Scientist: This site pairs an oily strand surface with polar and charged loop residues at its edge. An antibody has to bury grease against the strands without putting it where water or charge would be better company. What are we working with?

Colleague: The target is bacterial translation initiation factor IF-1, which helps start protein synthesis. The binder is an antibody Fv, a heavy-chain and a light-chain variable domain. Residues are numbered sequentially along each chain, not by an antibody scheme.

Target sequence: MAKDAIKIRAKVKEIYSTDEYLVTLESGQDIKANISGKMRVNRIRILPGDEVDVELSPYNLQRGRITYRHNR

Starting binder sequence: VH: QVQLVQSGAEVKKPGSSVKVSCKSSGGSLLDARLSWVRQAPGQGLDWMGGIIPMILYIAYAQKFQGRVTISADIFSNTAYMELNSLTSEDTAVYFCARSNISNQSIYYDVWGQGTTVTVSS VL: QSALTQPPAVSGTPGQRVTISCSGSDSKIADLDINWYQQFPGTAPKLLIYSNNKRPSVVPDRFSGSKSGTSASLAISGLQSEDEAEYYCAALIDALTTLVFGGGTQLTVL

Predicted structure:
């Protein structure tokens, strides 16, 4: 459920679209991630090199949801 | 395919520590959930803790919390379990077990051969 | 952590069907995946059943699993002498790494 979501820090590597990104985890692994609806509503722009918070489902560790962008 | 090969048997004195290794071949630990399970002579299976290296996640069973340290070295593709403050009750076979993180469900289908640790007083 | 209760021993004769039960004292077992493991003396456990009722391709179809409420069952049909082993149920307590094992059931083939 949402309570079981894993929250981790990642770095944006590539932008595929306004909603889809490639991010690098601290482990060095790259995963695809979508921007959260809250961030889209707040018009948060994400660029390569940005540090972000990503939520992962324990049942799908290879895809995440970006929920926060840290200051540059 | 994926295999787990554990370090050899150990004989330890009470109060000492043991560090068991679990080397993965045929697959990266970055693709794995890995657990440590022990079995005392004539006893059942006892989950000790686990690690998911891709997300830097580690968990320990409550009864071992504070005595066990689980780690992984991605460069050598080897996981470790260290158990401190050994007593004779820690005499057991220690197994590592692997689940692929890309599976749609979680199950441990690859097991190491086991490492016998004997703690003699 | 939930306790899983298995009978300590079951027996059967070749060709028969035997079942091994696994019950929990916690209502959360109904929401958990149950796995089953087979273990011969001196060897590592081998996965027989995952996700309550799914079987790895290398496991014969005479092994089957089911779950209802807070109880799970492993069934072995066409019992063979080589099925004599210890059998463990296990619950995945979280969707990460954590397992709880039942106490094990020794199956004897008479």
């Amino acid at each position: 459920m949402a309570k079981d979501a894993i929250k981790i820090r990642a770095k944006v590597k590539e932008i595929y679209s306004t909603d889809e990104y490639l991010v690098t985890l601290e482990s060095g692994q790259d995963i695809k991630a979508n921007i959260s609806g809250k961030m889209r509503v707040n018009r948060i722009r994400i660029l390569p090199g940005d540090e972000v918070d990503v939520e992962l489902s324990p049942y799908n560790l290879q895809r995440g949801r970006i929920t926060y962008r840290h200051n540059r | 395919q994926v295999q787990l090969v554990q370090s050899g048997a150990e004989v330890k004195k009470p109060g000492s520590s043991v560090k068991v290794s679990c080397k993965s071949s045929g697959g990266s630990l970055l693709d794995a959930r890995l657990s440590w399970v022990r079995q005392a002579p004539g006893q059942g299976l006892d989950w000790m803790g686990g690690i998911i290296p891709m997300i830097l996640y580690i968990a320990y069973a409550q009864k071992f919390q504070g005595r066990v340290t689980i780690s992984a070295d991605i460069f050598s593709n080897t996981a470790y379990m260290e158990l401190n403050s050994l007593t004779s009750e820690d005499t057991a076979v220690y197994f590592c077990a692997r689940s692929n993180i890309s599976n749609q469900s979680i199950y441990y289908d690859v097991w190491g051969q086991g490492t016998t640790v004997t703690v003699s007083s | 952590q939930s306790a899983l209760t298995q009978p300590p021993a079951v027996s059967g004769t070749p060709g028969q069907r035997v079942t091994i039960s696994c019950s929990g004292s916690d209502s959360k077992i109904a929401d958990l995946d149950i796995n089953w493991y087979q273990q011969f003396p001196g060897t590592a456990p081998k996965l027989l059943i995952y996700s309550n009722n799914k079987r790895p391709s290398v496991v014969p179809d005479r092994f089957s699993g089911s779950k209802s409420g807070t109880s799970a069952s492993l069934a072995i049909s066409g019992l063979q002498s080589e099925d004599e082993a210890e059998y463990y149920c296990a619950a995945l307590i979280d969707a990460l790494t954590t397992l709880v094992f039942g106490g094990g059931t020794q199956l004897t083939v008479l």

Scientist: Which residues meet at the interface?

Colleague: On the target, I6, I8, L25, Q29, I31 and L56 lie in strands, while E26, S27, P58, Y59, L61 and Q62 lie in loops. In the starting model, heavy-chain M54 sits against target L25, Q29 and L61, and its backbone hydrogen-bonds to S27. Heavy-chain I55 covers I6, L56 lies against E26, L30 against Q29, I101 against L61 and I106 against Y59. The heavy-chain R33 side chain hydrogen-bonds to the backbone of P58. From the light chain, A95 meets P58 and Y59, and L96 meets I6 and P58.

Scientist: How firm is any of this?

Colleague: Structures and outcomes alike are computed, not measured, so read every effect on binding as a model's prediction.

Scientist: Start with heavy-chain I55, in CDR-H2 over target I6. What does I55L do?

Colleague: It is predicted to be neutral, so the starting design remains the current lead. Leucine keeps the contact with I6 and adds one with L61. The two side chains are equally oily and the same size, which may be why the exchange changes so little.

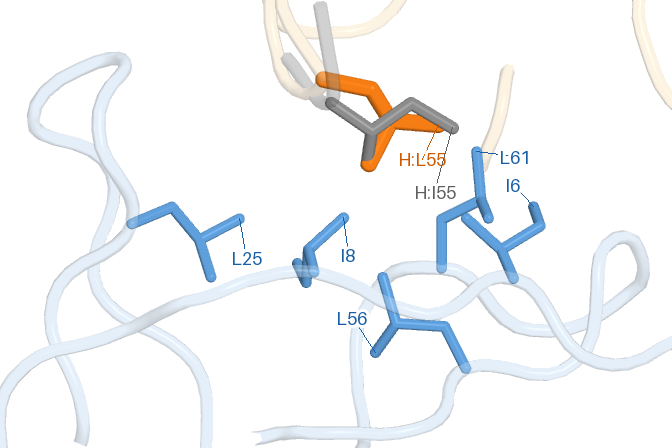
Close-up of heavy-chain I55L, with the old side chain gray, the new one orange and target residues I6, I8, L25, L56 and L61 blue. The close-ups each come from a single predicted structure, whose polar contacts are dashed; the text counts only contacts that most of the models share.

Scientist: And an aromatic there, heavy-chain I55Y?

Colleague: That mutant is much less likely to bind, by the model, and is dropped. Isoleucine's contact with I6 has no dependable replacement, because the model cannot place the tyrosine mutant with confidence. A bulky ring with a polar hydroxyl probably suits this aliphatic patch poorly.

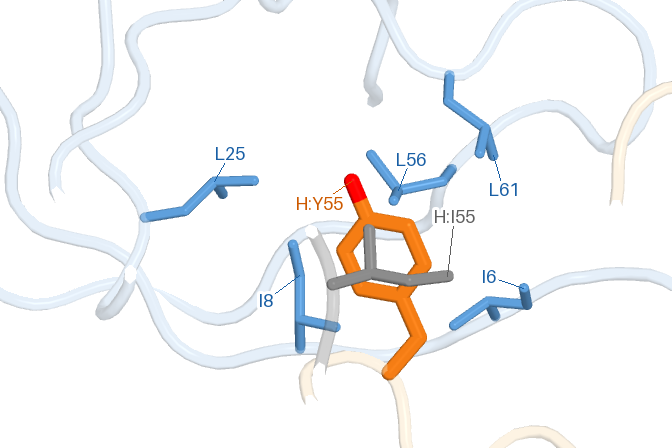
Close-up of heavy-chain I55Y with target residues I6, I8, L25, L56 and L61.

Scientist: Move to CDR-H3. Heavy-chain Q104 sits near target Y59. What about Q104E?

Colleague: No real change: the substitution is predicted to be neutral, and the lead stays as it was. Both glutamine and glutamate make only a slight contact with Y59. With so little contact at stake, the new negative charge seems to matter little.

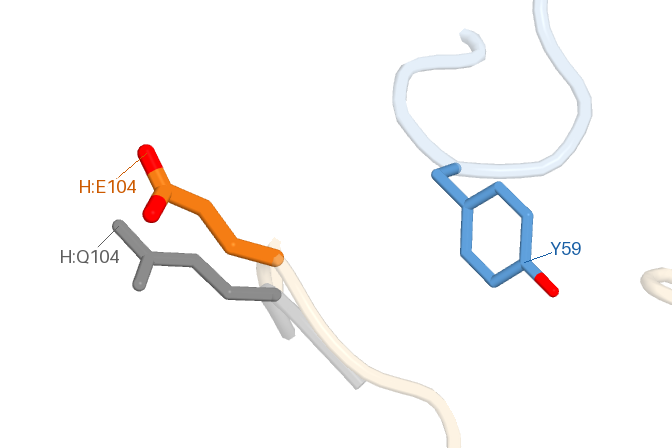
Close-up of heavy-chain Q104E with target residue Y59.

Scientist: Heavy-chain I101, also in CDR-H3, lies against target L61. What happens with I101D?

Colleague: The model predicts it to be beneficial, and the I101D mutant becomes the current lead. The surprise is that the contact with L61 disappears and aspartate has no steady partner on the target. Perhaps a charged side chain is simply more at ease than an oily one where water can reach it.

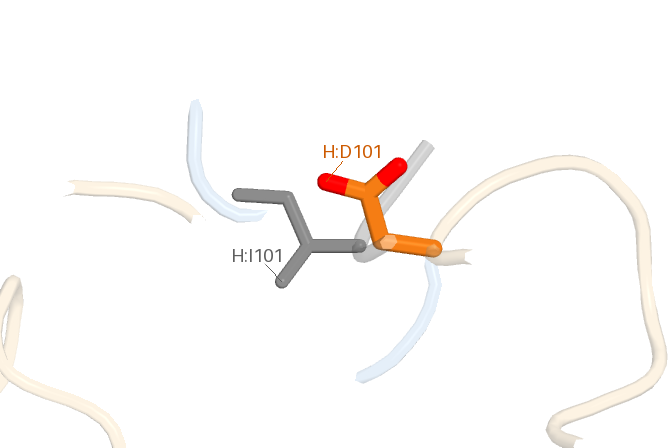
Heavy-chain I101D, with the old binder laid onto the new pose; no target residue is close enough to be drawn.

Scientist: With D101 in place, consider a pair: heavy-chain L56F in CDR-H2 and N103Q in CDR-H3.

Colleague: Together they are predicted to be deleterious, so D101 alone carries forward. In the lead, L56 lies against target E26 and S27, and N103 just grazes Y59. Neither new side chain is placed with confidence. Phenylalanine's extra bulk beside a charged residue may be part of the trouble, but the pair doesn't separate the two effects.

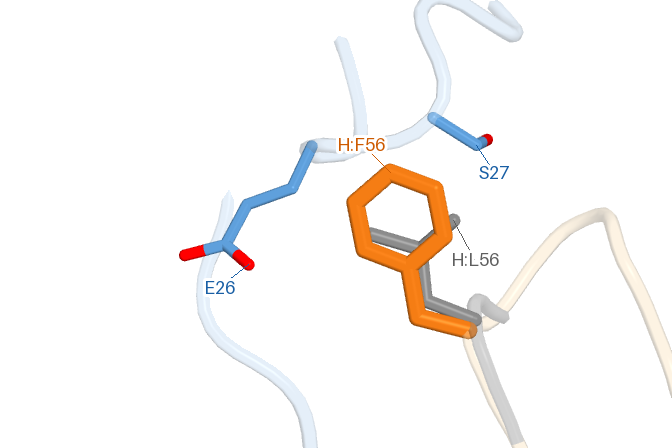
Close-up of heavy-chain L56F with target residues E26 and S27.

Scientist: Then take position 56 by itself, with a flexible side chain: heavy-chain L56M.

Colleague: It is predicted to destabilize the complex, and the lead is unchanged. Methionine still touches both E26 and S27, just as leucine does, so the listed contacts don't explain the loss. One possibility is that a long, oily chain gains little beside glutamate's charge.

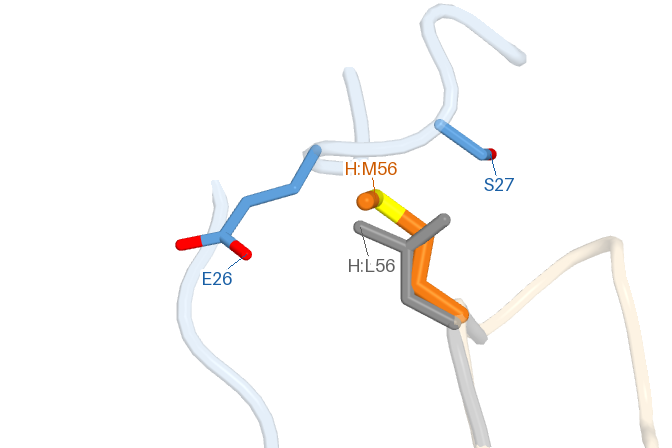
Close-up of heavy-chain L56M with target residues E26 and S27.

Scientist: Would polarity help? The next mutant pairs heavy-chain L56Q with D101W.

Colleague: The pair is less likely to bind than the lead, by the model, and isn't kept. Glutamine holds the contacts with E26 and S27, while W101 gains Y59 and N60, where D101 had no steady contact. More contact, then, does not bring a better prediction. The large, oily tryptophan may be costly if it stays partly in water, though glutamine could equally be at fault.

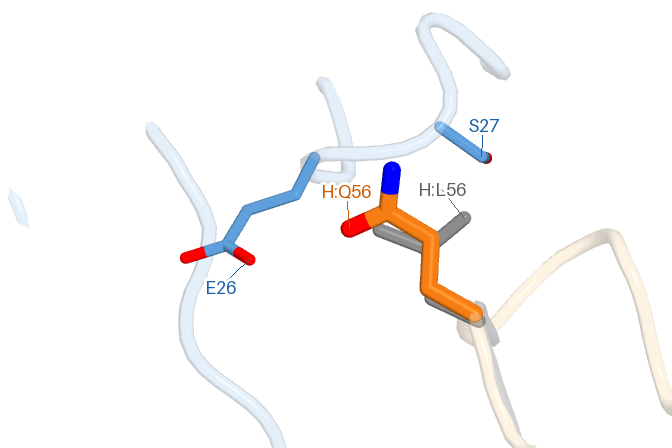
Close-up of heavy-chain L56Q with target residues E26 and S27.

Scientist: Now the light chain. L96, in CDR-L3, rests against target I6. What about L96F?

Colleague: Swapping in phenylalanine is predicted to be deleterious, so L96 stays in the lead. The ring still lies against I6, which means that losing this contact is not the reason. Its larger size may fit less well in the space leucine fills.

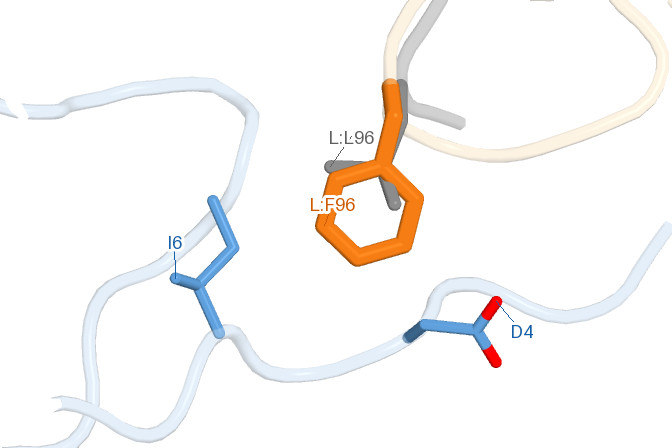
Close-up of light-chain L96F with target residues D4 and I6.

Scientist: Back to the heavy chain for another pair: M54F in CDR-H2, along with D101R in CDR-H3.

Colleague: This mutant is more likely to bind, by the model, and becomes the current lead, now with F54 and R101. M54 was already in contact with target L25, Q29, L61 and Q62. Phenylalanine keeps all four and adds I31, and the backbone hydrogen bond from residue 54 to S27 survives. R101 only brushes Q62. A broad aromatic face on this oily patch is a reasonable explanation, but the substitutions were made together, so neither can be given the credit.

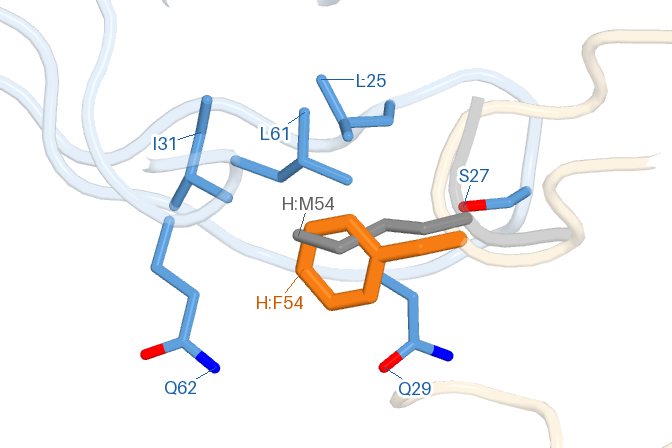
Close-up of heavy-chain M54F with target residues L25, S27, Q29, I31, L61 and Q62.

Scientist: On that background, what about heavy-chain I52N with L56I, both in CDR-H2?

Colleague: The pair is predicted to be strongly deleterious, and the lead holds. Before the change, I52 makes a slight contact with target L61, and L56 covers E26 and S27. Afterward, neither position is modelled with confidence. Putting polar asparagine in place of an oily residue near L61 could hurt, but the result doesn't say which substitution does the damage.

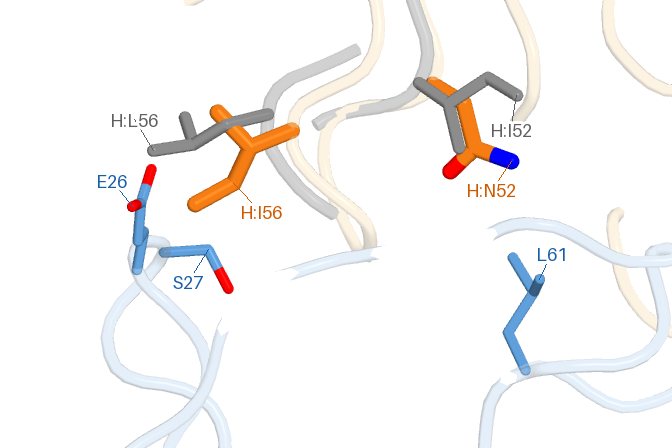
Heavy-chain L56I and I52N, laid onto the earlier design's pose, with target residues E26, S27 and L61.

Scientist: What if position 56 loses its side chain altogether? The mutant is heavy-chain L56G with S102L.

Colleague: It is predicted to destabilize the complex, so both substitutions are left out. G56 keeps only a light touch on S27, and the slight contact at 102 shifts from Y59 to Q62. Nearby, heavy-chain I55 gains target L25, L56 and L61, while F54 loses L25. Glycine's lack of a side chain may leave too little at position 56, but S102L clouds that reading.

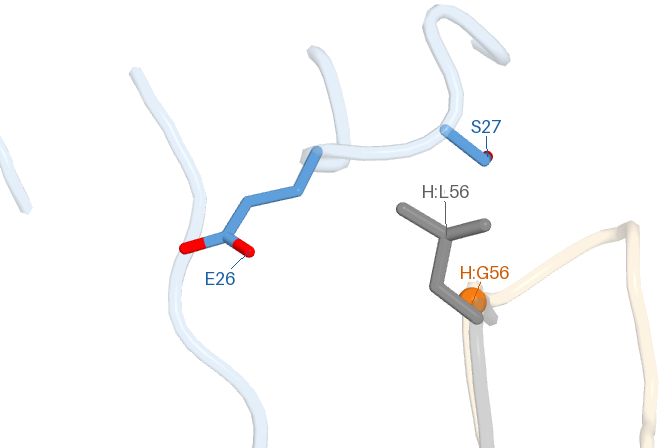
Close-up of heavy-chain L56G with target residues E26 and S27.

Scientist: Position 104 has been tried with a negative charge. What about a positive one, heavy-chain Q104K?

Colleague: That one is predicted to be deleterious, and Q104 stays in the lead. Lysine touches Y59 as slightly as glutamine does, and R101 even picks up a contact with L61. The contacts alone don't account for the drop; placing a second positive charge close to R101 in the same loop might.

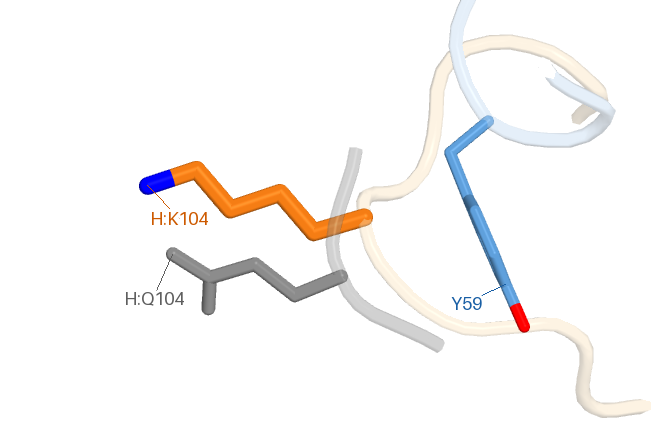
Close-up of heavy-chain Q104K with target residue Y59.

Scientist: Heavy-chain L30, in CDR-H1, lies against target Q29. Try the largest side chain there, L30W.

Colleague: The complex is predicted to be strongly destabilized, and L30 is retained. Leucine's contact with Q29 gives way to a tryptophan that the model cannot position reliably. Sheer size is the likeliest problem, since both residues are largely oily.

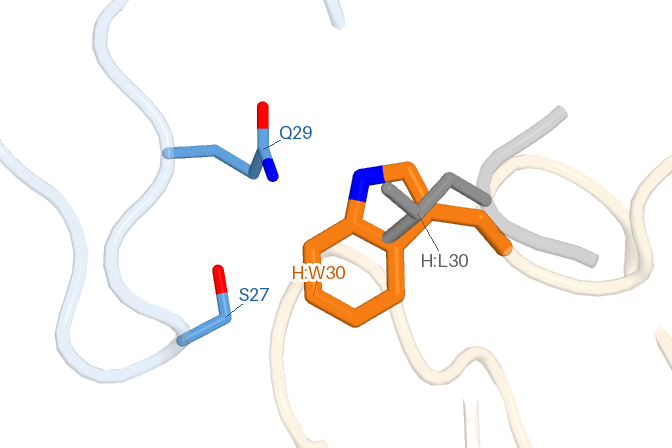
Close-up of heavy-chain L30W with target residues S27 and Q29.

Scientist: And heavy-chain L56A, as a single substitution in the current lead?

Colleague: It is predicted to be beneficial, and A56 joins F54 and R101 in the new lead. Alanine keeps the contact with S27 but gives up the one with E26. That fits the idea that a small side chain suits this spot, with less grease set against a charged glutamate.

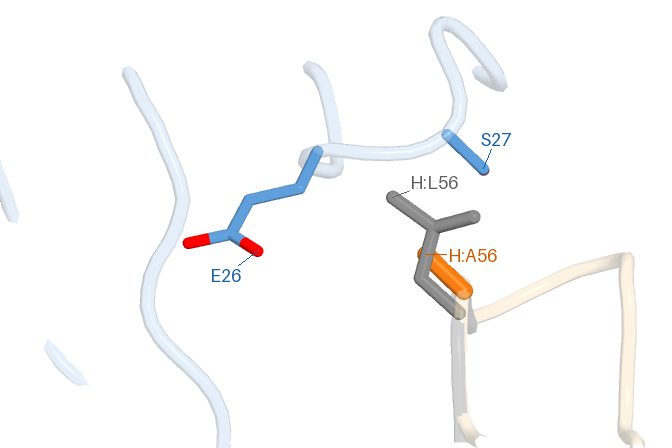
Close-up of heavy-chain L56A with target residues E26 and S27.

Scientist: Does the A56 background change the answer for heavy-chain Q104K?

Colleague: It doesn't rescue it: the mutant is much less likely to bind than this lead, by the model, and Q104 remains. The contacts repeat the earlier pattern, with K104 lightly touching Y59 and R101 gaining L61. Crowding of positive charge is still a plausible reason, but nothing in the contacts shows why the predicted penalty is larger here.

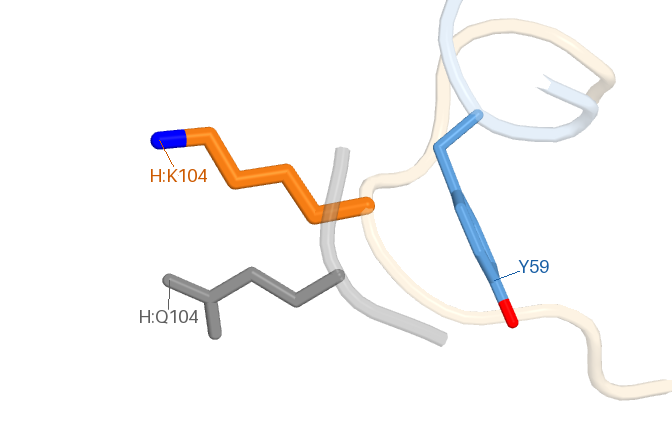
Close-up of heavy-chain Q104K, tried in the A56 background, with target residue Y59.

Scientist: So which design stands at the end?

Colleague: The best is the lead carrying heavy-chain M54F, L56A and I101R. It is predicted to bind far better than the starting design, though the model is only moderately confident in its interface.

Final binder sequence: VH: QVQLVQSGAEVKKPGSSVKVSCKSSGGSLLDARLSWVRQAPGQGLDWMGGIIPFIAYIAYAQKFQGRVTISADIFSNTAYMELNSLTSEDTAVYFCARSNRSNQSIYYDVWGQGTTVTVSS VL: QSALTQPPAVSGTPGQRVTISCSGSDSKIADLDINWYQQFPGTAPKLLIYSNNKRPSVVPDRFSGSKSGTSASLAISGLQSEDEAEYYCAALIDALTTLVFGGGTQLTVL

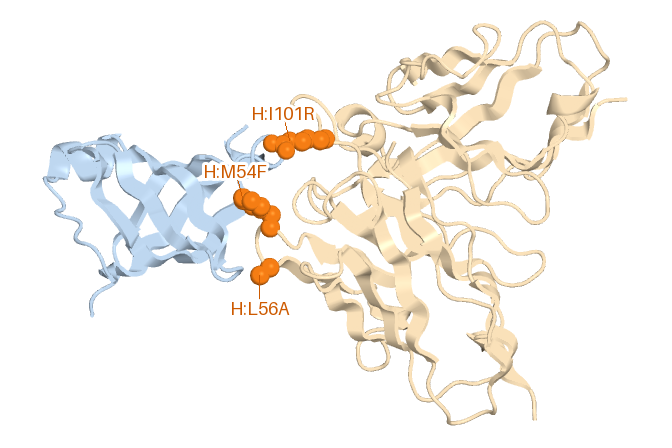
The whole final complex, with the target pale blue, the binder pale orange and the side chains that differ from the start shown as orange spheres.

Scientist: What does this target want from a binder?

Colleague: The predictions favor an oily center with restrained edges. Heavy-chain 54 carries the broadest contact, over target L25, Q29, I31, L61 and Q62. Phenylalanine looks good there, with the caveat that it arrived together with R101. Over I6, heavy-chain 55 wants a branched aliphatic, isoleucine or leucine, and not tyrosine; light-chain 96 favors leucine over phenylalanine. Heavy-chain 30 should stay leucine against Q29 rather than become tryptophan.

Scientist: And around the edge?

Colleague: At heavy-chain 56, beside E26 and S27, alanine is favored over leucine, and methionine is disfavored. Phenylalanine, glutamine, isoleucine and glycine also appear in losing mutants, but always with a second substitution, so their verdicts are less certain. At heavy-chain 101, aspartate beats isoleucine; arginine is in the final design, though untested alone, and tryptophan appears only in a losing pair. At 104, keep glutamine and avoid lysine when R101 is present; glutamate was neutral, but only in the starting design. Heavy-chain R33 and I106 and light-chain A95 keep their contacts around P58 and Y59 and were never varied, so keeping them is the cautious choice. Above all, added contact is no guarantee of a better prediction: W101 gained neighbors in a losing mutant, while D101 and A56 gave some up and came out ahead.